The target was a bacterial SGNH hydrolase-type esterase domain-containing protein, and the sequence used may be just one domain of it. The binder was a nanobody (VHH), numbered here sequentially along its chain, as is the target.

Target sequence: MMNIKTIMCYGDSNTWGLDPETRTRYPINIRWTGLLQQHLGNEVRVIEEGLRGRTTTRDDPVQAGRNGSQLLLPLLESHAPVDLVVLMLGTNDFQDAYDYQPDDVANGIQKLIDITLQSKSGVNNNPPQILLISNHV

Starting nanobody: QVQLVESGGGLVQAGGSLRLSCAASGSTENVLLMGWYRQAPGKQRELVATIFFHGAIDYADSVKGRFTISRDNAKNTVYLQMNSLKPEDTAVYYCRHIGISINSAGTYWGQGTQVTVSS

Predicted complex (target, then binder):
Amino acid sequence: MMNIKTIMCYGDSNTWGLDPETRTRYPINIRWTGLLQQHLGNEVRVIEEGLRGRTTTRDDPVQAGRNGSQLLLPLLESHAPVDLVVLMLGTNDFQDAYDYQPDDVANGIQKLIDITLQSKSGVNNNPPQILLISNHV
Amino acid sequence: QVQLVESGGGLVQAGGSLRLSCAASGSTENVLLMGWYRQAPGKQRELVATIFFHGAIDYADSVKGRFTISRDNAKNTVYLQMNSLKPEDTAVYYCRHIGISINSAGTYWGQGTQVTVSS
Repeated sequence: MMNIKTIMCYGDSNTWGLDPETRTRYPINIRWTGLLQQHLGNEVRVIEEGLRGRTTTRDDPVQAGRNGSQLLLPLLESHAPVDLVVLMLGTNDFQDAYDYQPDDVANGIQKLIDITLQSKSGVNNNPPQILLISNHV
Repeated sequence: QVQLVESGGGLVQAGGSLRLSCAASGSTENVLLMGWYRQAPGKQRELVATIFFHGAIDYADSVKGRFTISRDNAKNTVYLQMNSLKPEDTAVYYCRHIGISINSAGTYWGQGTQVTVSS
């Protein structure tokens, strides 16, 4: 039985806390990752890894590091041990007019799951648990 | 929006058992954890037990070995089996739910159910 002590929230602008009206970041006490930390108290550490424009597997020709599959493993290692990854991605996969289909997003999410499960970045070299959050309408 | 309804409280003799239920309705997707807290008269609300979405469980030391939390996903219901009850267990028991949505994280509480353990 594994206690959850460390949660990494991996996502895009919705996880970063973008205020769509002002185009700035919500304060920590307003954005959902900060609220989650508050609700969980001191027993669980919430690690914020939201990045504006992050996709599941697609490179951005202008902004470095937006391909979610490229940074996930380094971040898991950097924050290890990680007990749970909250994945909320996929919205930015639809930015292009390249006929990206729902199956393509699902395949991207599956790749991120596979990276997480192969990472051995949890306690005793176990993989983190994964909670998927759908953010596509 | 999640609504939580507790049931199963009541009066019981010391050494007896009760089973609390907490039924969740509304959007239950993206549940991170559910749990039980209790508040005795004149005391602060305290954690009794939690269960995470994937089944990891934690108990307060005062109830380990006597209380068991469990979940029925088909019914969206979490249970607290309370055995070997003591007068010290007398309290209002509250169900708690923490959930995550696209732009929010929320905590939700039930109305509470009274448990009274007579000596």

The site was a largely hydrophobic surface. It included a helical stretch bearing the target's Trp32, Leu36, His39 and Leu40, strands bearing Leu84, Val86, Met88, Leu131 and Ile133, and loops near both ends of the chain.

Each step mutated the parent, meaning the best design up to that point, and was compared with it. All structures and outcomes here were computed with a structural model and, though plausible, have not been checked by experiment.

## Step 1: Phe52→Val

With Phe52→Val in CDR2, the nanobody was predicted to bind much more weakly. The phenylalanine ring had rested against Ile4, in the target's N-terminal loop. The variant could not be placed reliably, so its contacts were unknown. Valine is hydrophobic too, but it was probably too short to cover the same surface. The parent was kept.

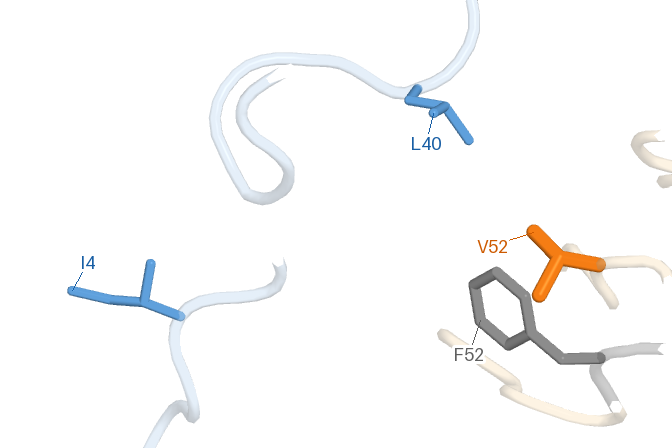
Phe52→Val near the target's Ile4 and Leu40, with the old side chain in gray, the new one in orange and target residues in blue. Only one of the repeated predictions is pictured each time, with dashes for its possible hydrogen bonds; only those that persist from model to model count as bonds in the text.

## Step 2: Leu32→Ala

The CDR1 mutation Leu32→Ala came out far behind in the prediction and was dropped. The binder's leucine had lain against Leu40 on the target's helix, and without it the model found no dependable arrangement of the complex. Trimming the side chain to a methyl group likely left a gap between two greasy surfaces.

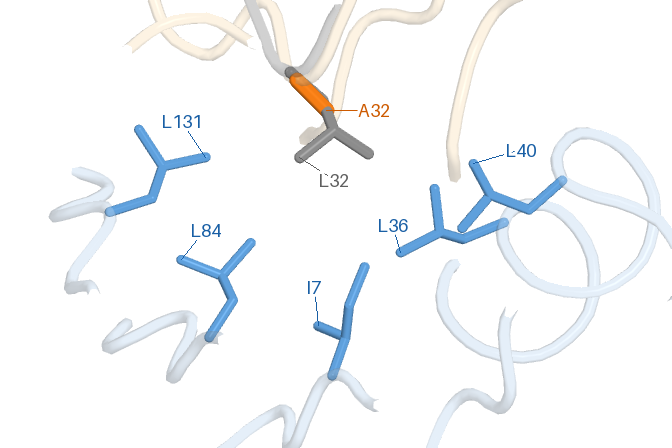
Leu32→Ala, with the variant laid onto the earlier design's pose, among the target's Ile7, Leu36, Leu40, Leu84 and Leu131.

## Step 3: Leu33→Ala and Ile100→Thr

Leu33→Ala in CDR1 and Ile100→Thr in CDR3 were together expected to reduce affinity sharply. Leu33 had only grazed the target's Leu40, whereas Ile100 had nestled among the target's Trp32, Leu36, Val86 and Ile133. The variant had no trustworthy pose and was discarded. Putting a smaller, hydroxyl-bearing side chain into that nonpolar cluster seemed the likelier cause, but the two mutations were not separated.

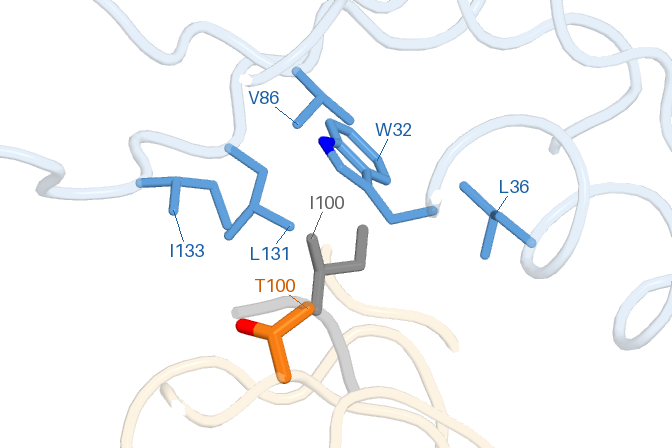
Ile100→Thr, with the variant laid onto the earlier design's pose, among the target's Trp32, Leu36, Val86, Leu131 and Ile133.

## Step 4: Phe53→Met

The calculation strongly disfavored Phe53→Met in CDR2. The ring had covered the strand residues Leu84, Ile130 and Leu131 of the target, and with methionine the binder's position became uncertain. Hydrophobicity alone was evidently not enough: a flexible chain may be a poor substitute for a broad, rigid ring on this patch. Phe53 stayed.

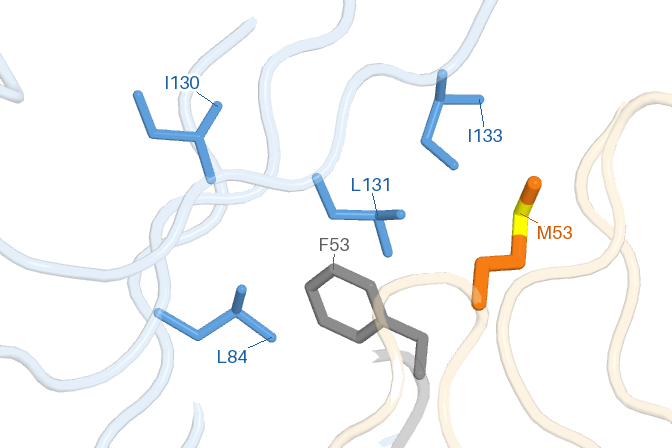
Phe53→Met beside the target's Leu84, Ile130, Leu131 and Ile133.

## Step 5: Phe53→Arg and Gly106→Tyr

A variant with Phe53→Arg in CDR2 and Gly106→Tyr in CDR3 was predicted to bind far worse. Arg53 gave up the ring's contacts with the target's strands, and Tyr106 lost the glycine's faint contact with the target's His39. Neither found a consistent partner. The whole binder shifted, separating its Leu32, His54 and Ile100 from the target's Leu40, Ile4 and Leu36, respectively.

A charged side chain is a poor match for a hydrophobic patch, which fitted the sensitivity of position 53 in step 4, though the bulky tyrosine may also have contributed. Neither mutation was kept.

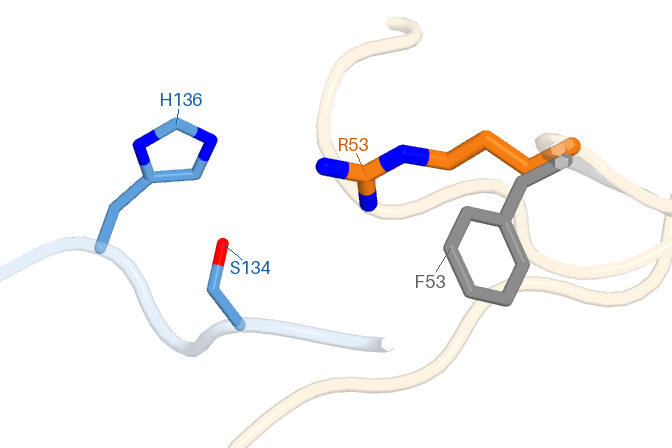
Phe53→Arg, with the old binder laid onto the new pose, near the target's Ser134 and His136.

## Step 6: Ile57→Leu

Ile57→Leu in CDR2 left predicted affinity about where it was. Both isomers only brushed the target's Met1 and Asn3, so moving a branch point at the rim of the interface apparently mattered little. The parent remained unchanged.

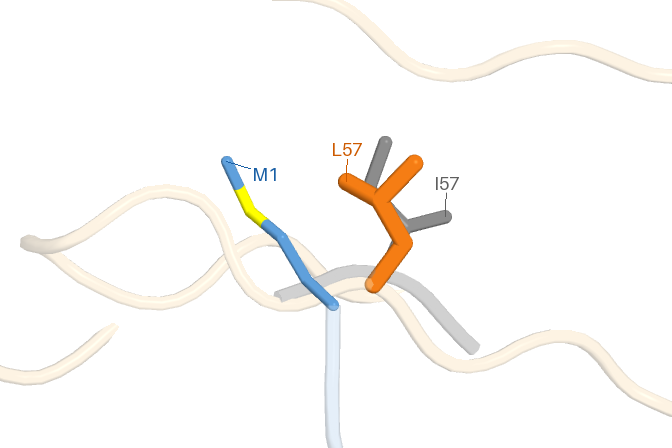
Ile57→Leu next to the target's Met1.

## Step 7: Ser104→Ala

The design carrying Ser104→Ala in CDR3 came out behind in the prediction. Serine and alanine made similarly slight contact with the target's Trp32, so the contacts did not explain the loss. The hydroxyl may have helped shape the loop, and the serine was retained.

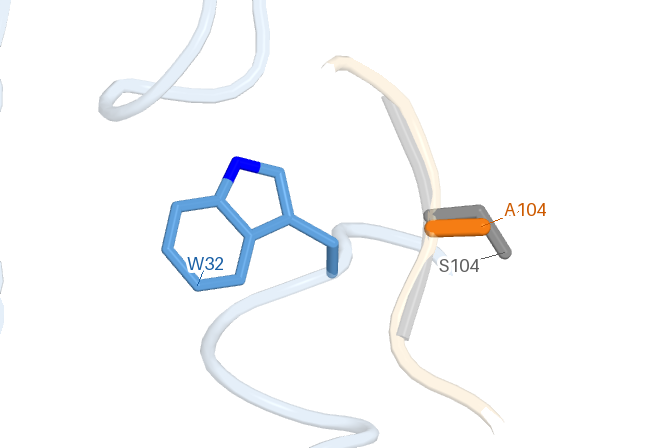
Ser104→Ala next to the target's Trp32.

## Step 8: Ser101→Gln

Ser101→Gln, also in CDR3, was expected to reduce affinity. The serine had just reached the target's Met88, while the glutamine made no lasting contact. So marginal a difference offered little explanation for the result. The starting design remained the parent.

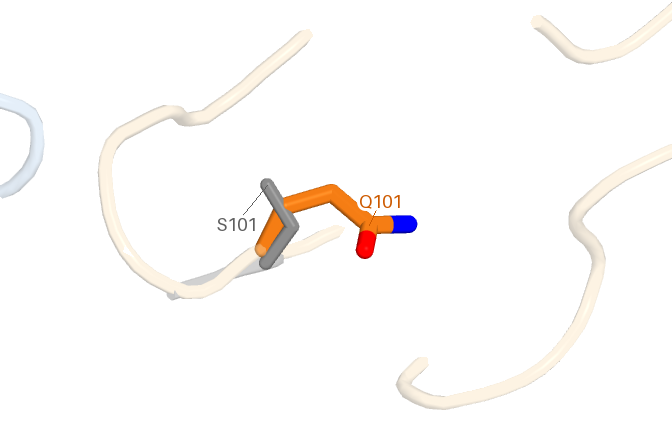
Ser101→Gln, with no target residue close enough to be drawn.

## Step 9: Asn30→Gly

With Asn30→Gly in CDR1, the nanobody was predicted to bind more tightly. The asparagine had pressed against the target's Ile133, whereas glycine only skimmed Leu131 and Ile133. The gain thus came with lighter contact. Removing a polar amide from a nonpolar surface may have helped, as may the extra backbone freedom of glycine. This variant became the parent.

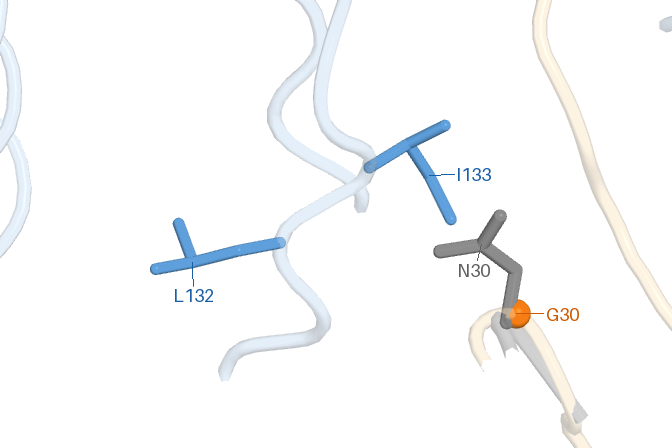
Asn30→Gly near the target's Leu132 and Ile133.

## Step 10: Phe52→Trp

The calculation favored Phe52→Trp in CDR2. Tryptophan kept the contact with the target's Ile4 and also reached Val44, another loop residue. Taken with the valine of step 1, this suggested that position 52 faced a roomy hydrophobic area that a larger aromatic ring filled better. Trp52 was carried forward along with Gly30.

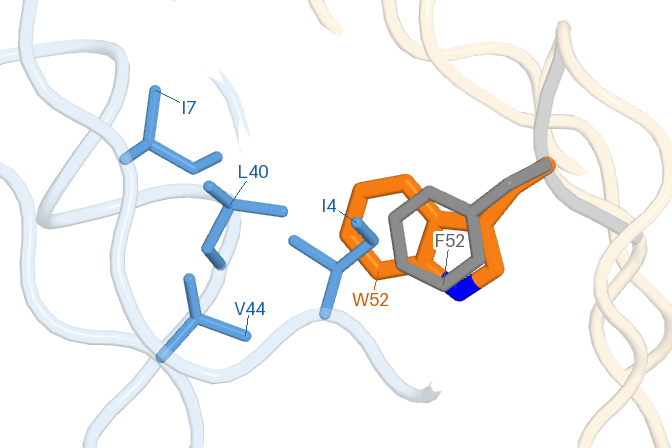
Phe52→Trp among the target's Ile4, Ile7, Leu40 and Val44.

## Step 11: Asn103→Gly and Thr107→Ala

Two CDR3 mutations, Asn103→Gly and Thr107→Ala, were jointly expected to enhance affinity. Asn103 had grazed only the target's Trp32, while Gly103 came lightly against Asn14 and Met88 as well. Ala107 leaned on the target's His39 just as threonine had. Nearby, the binder's Ile102 gained contacts with the target's Ile133 and Ser134, although the backbone hydrogen bond from Ala105 to the target's His39 was lost.

The smaller residues may have let the loop settle differently, improving its packing enough to outweigh that bond. Neither could be credited alone, and both passed into the new parent.

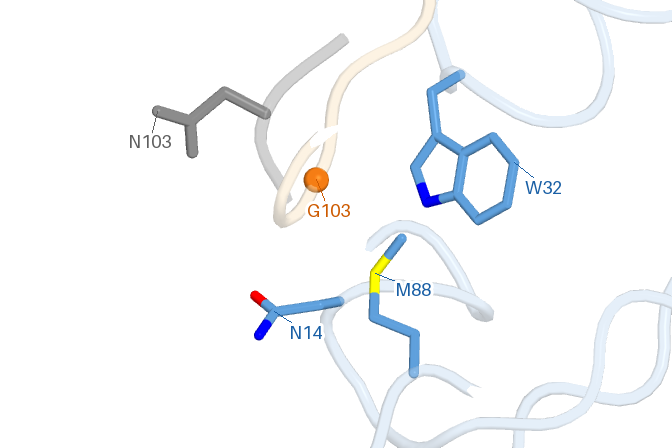
Asn103→Gly near the target's Asn14, Trp32 and Met88.

## Step 12: Leu33→Gln and Ser101→Arg

Combining Leu33→Gln in CDR1 with Ser101→Arg in CDR3 made no clear difference to predicted binding. Position 33 still brushed the target's Leu40, and position 101 stayed in glancing contact with Met88 and Ile133. The binder's Trp52 picked up a contact with the target's Leu40, without evident benefit. Since a long arginine was accommodated here, size alone was unlikely to explain the glutamine result in step 8, although the parent had changed in between. The pair was not adopted.

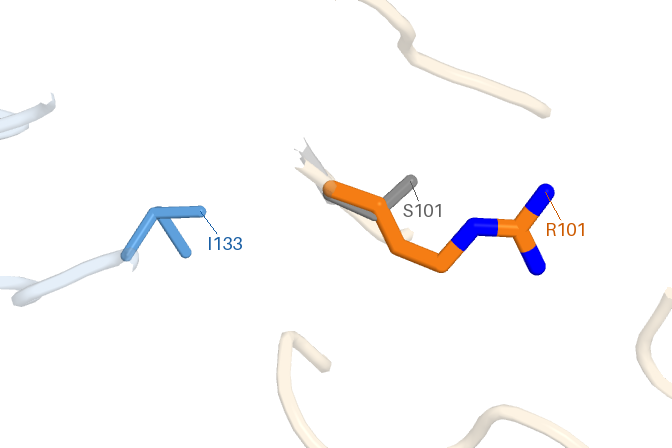
Ser101→Arg next to the target's Ile133.

## Step 13: Leu33→Gln

On its own, Leu33→Gln came out about level with the parent in the prediction. The faint contact with the target's Leu40 disappeared at no apparent cost, so position 33 seemed to contribute little directly. That was consistent with Ile100→Thr being the main problem in step 3, without proving it. Leu33 was left in place.

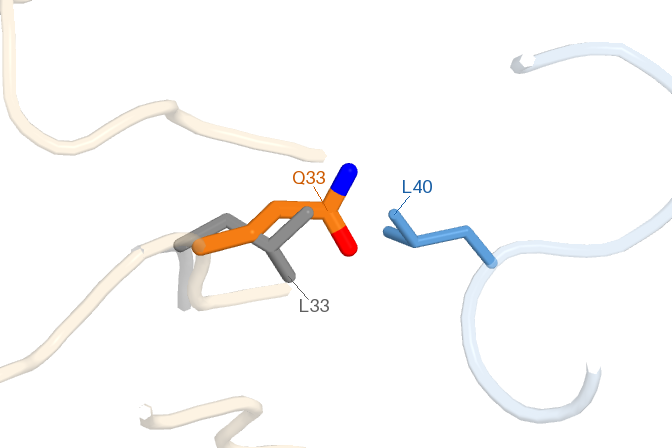
Leu33→Gln near the target's Leu40.

## Step 14: His54→Tyr and Ala56→Asp

The calculation was roughly indifferent to the CDR2 pair His54→Tyr and Ala56→Asp. In the parent, His54 had hydrogen-bonded to the backbone of the target's Met2 and rested against Ile4 and Gln129, but tyrosine kept only the Gln129 contact. Asp56 exchanged the alanine's contact with the target's Met1 for a salt bridge to Lys5. Meanwhile, the binder's Trp52 traded the target's Ile4 for Lys5 and Ile7, and its Ile98 reached the target's Leu40.

Gains and losses may have cancelled, and a salt bridge near the solvent often adds little because both charges are already well hydrated. The parent was kept.

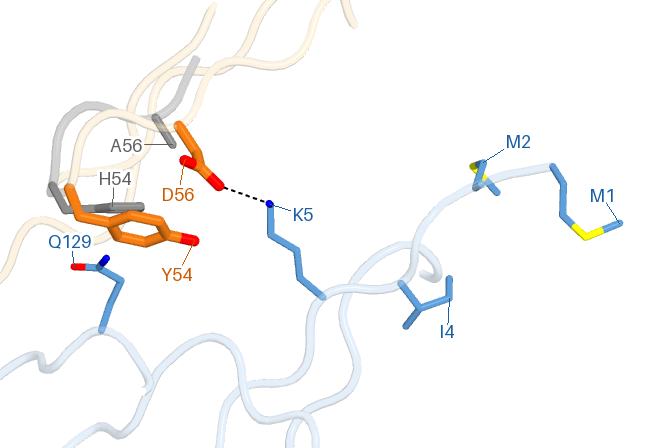
His54→Tyr and Ala56→Asp near the target's Met1, Met2, Ile4, Lys5 and Gln129.

## Step 15: Leu32→Ala

Leu32→Ala, now made in the parent from step 11, was predicted to bind worse, though the drop was smaller than in step 2. The alanine lost the contact with the target's Leu40 and only grazed Leu131. The binder's Trp52 gained the target's Ile7 and Ala105 recovered its backbone hydrogen bond to His39, while Ala56 came away from the target's Met1.

The accumulated mutations may have helped hold the complex together, but they apparently could not replace the leucine's hydrophobic bulk. Leu32 was retained.

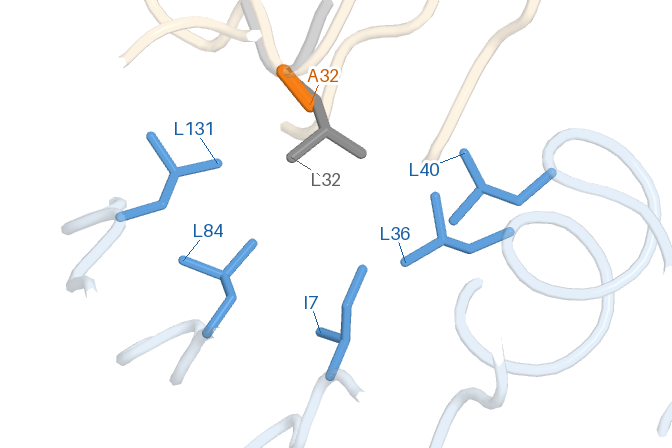
Leu32→Ala among the target's Ile7, Leu36, Leu40, Leu84 and Leu131.

## Step 16: Val31→Leu

For Val31→Leu in CDR1, expected affinity was essentially unchanged. Either side chain made only marginal contact with the target's Leu131, so the extra carbon seemed to find nothing to fill. The mutation was not taken up.

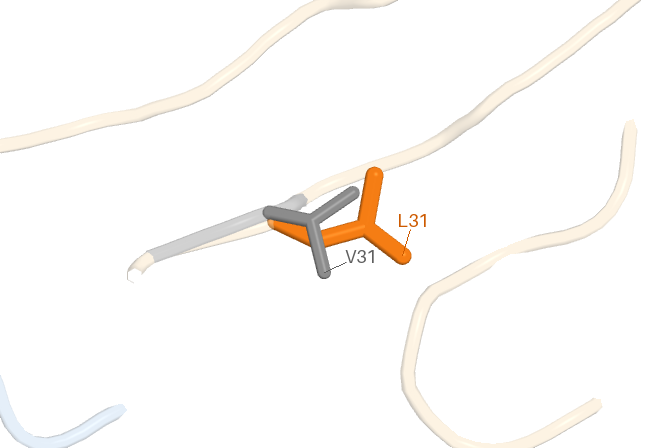
Val31→Leu, with no target residue close enough to be drawn.

## The resulting design

The best design was the one from step 11, carrying Asn30→Gly, Phe52→Trp, Asn103→Gly and Thr107→Ala. It came out far ahead of the starting nanobody in the prediction, and its interface was modelled with confidence.

Final nanobody: QVQLVESGGGLVQAGGSLRLSCAASGSTEGVLLMGWYRQAPGKQRELVATIWFHGAIDYADSVKGRFTISRDNAKNTVYLQMNSLKPEDTAVYYCRHIGISIGSAGAYWGQGTQVTVSS

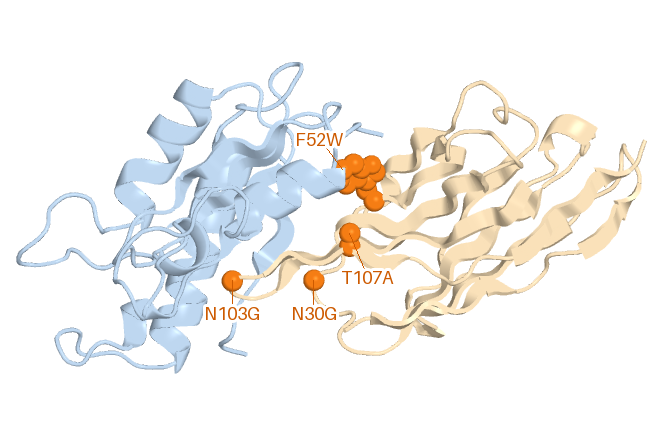
The whole final complex, with the target in pale blue, the binder in pale orange and the side chains that differ from the start as orange spheres.

## What this target wants from a binder

The predictions favored well-fitted hydrophobic side chains in all three CDRs. The clearest preferences were for leucine at binder position 32 against the target's Leu40, a large aromatic at 52, with tryptophan spanning the target's Ile4 and Val44, and phenylalanine at 53 over Leu84, Ile130 and Leu131. Ile100, set among the target's Trp32, Leu36, Val86 and Ile133, also appeared central, although it was only changed as part of a pair.

In the final model, the binder's Ile102 and Ala105 extended this nonpolar face. Ile98 and Ala107 lay against the target's His39, while Arg96 and His54 hydrogen-bonded to the target's backbone at His39 and Met2, respectively. These roles rested mainly on modelled contacts, since none of these positions was mutated alone.

Around that core, the calculation favored less side chain: glycine at 30 and, as a pair, glycine at 103 with alanine at 107. Positions 31, 33 and 57 tolerated the single substitutions tried, and the variant with an added salt bridge brought no net predicted gain. The predictions argued against shrinking positions 32 or 52, replacing the ring at 53 with a flexible or charged chain and, less certainly, making position 100 polar. They also disfavored alanine at 104 and glutamine at 101, so light contact with the target did not guarantee that a position was free to change.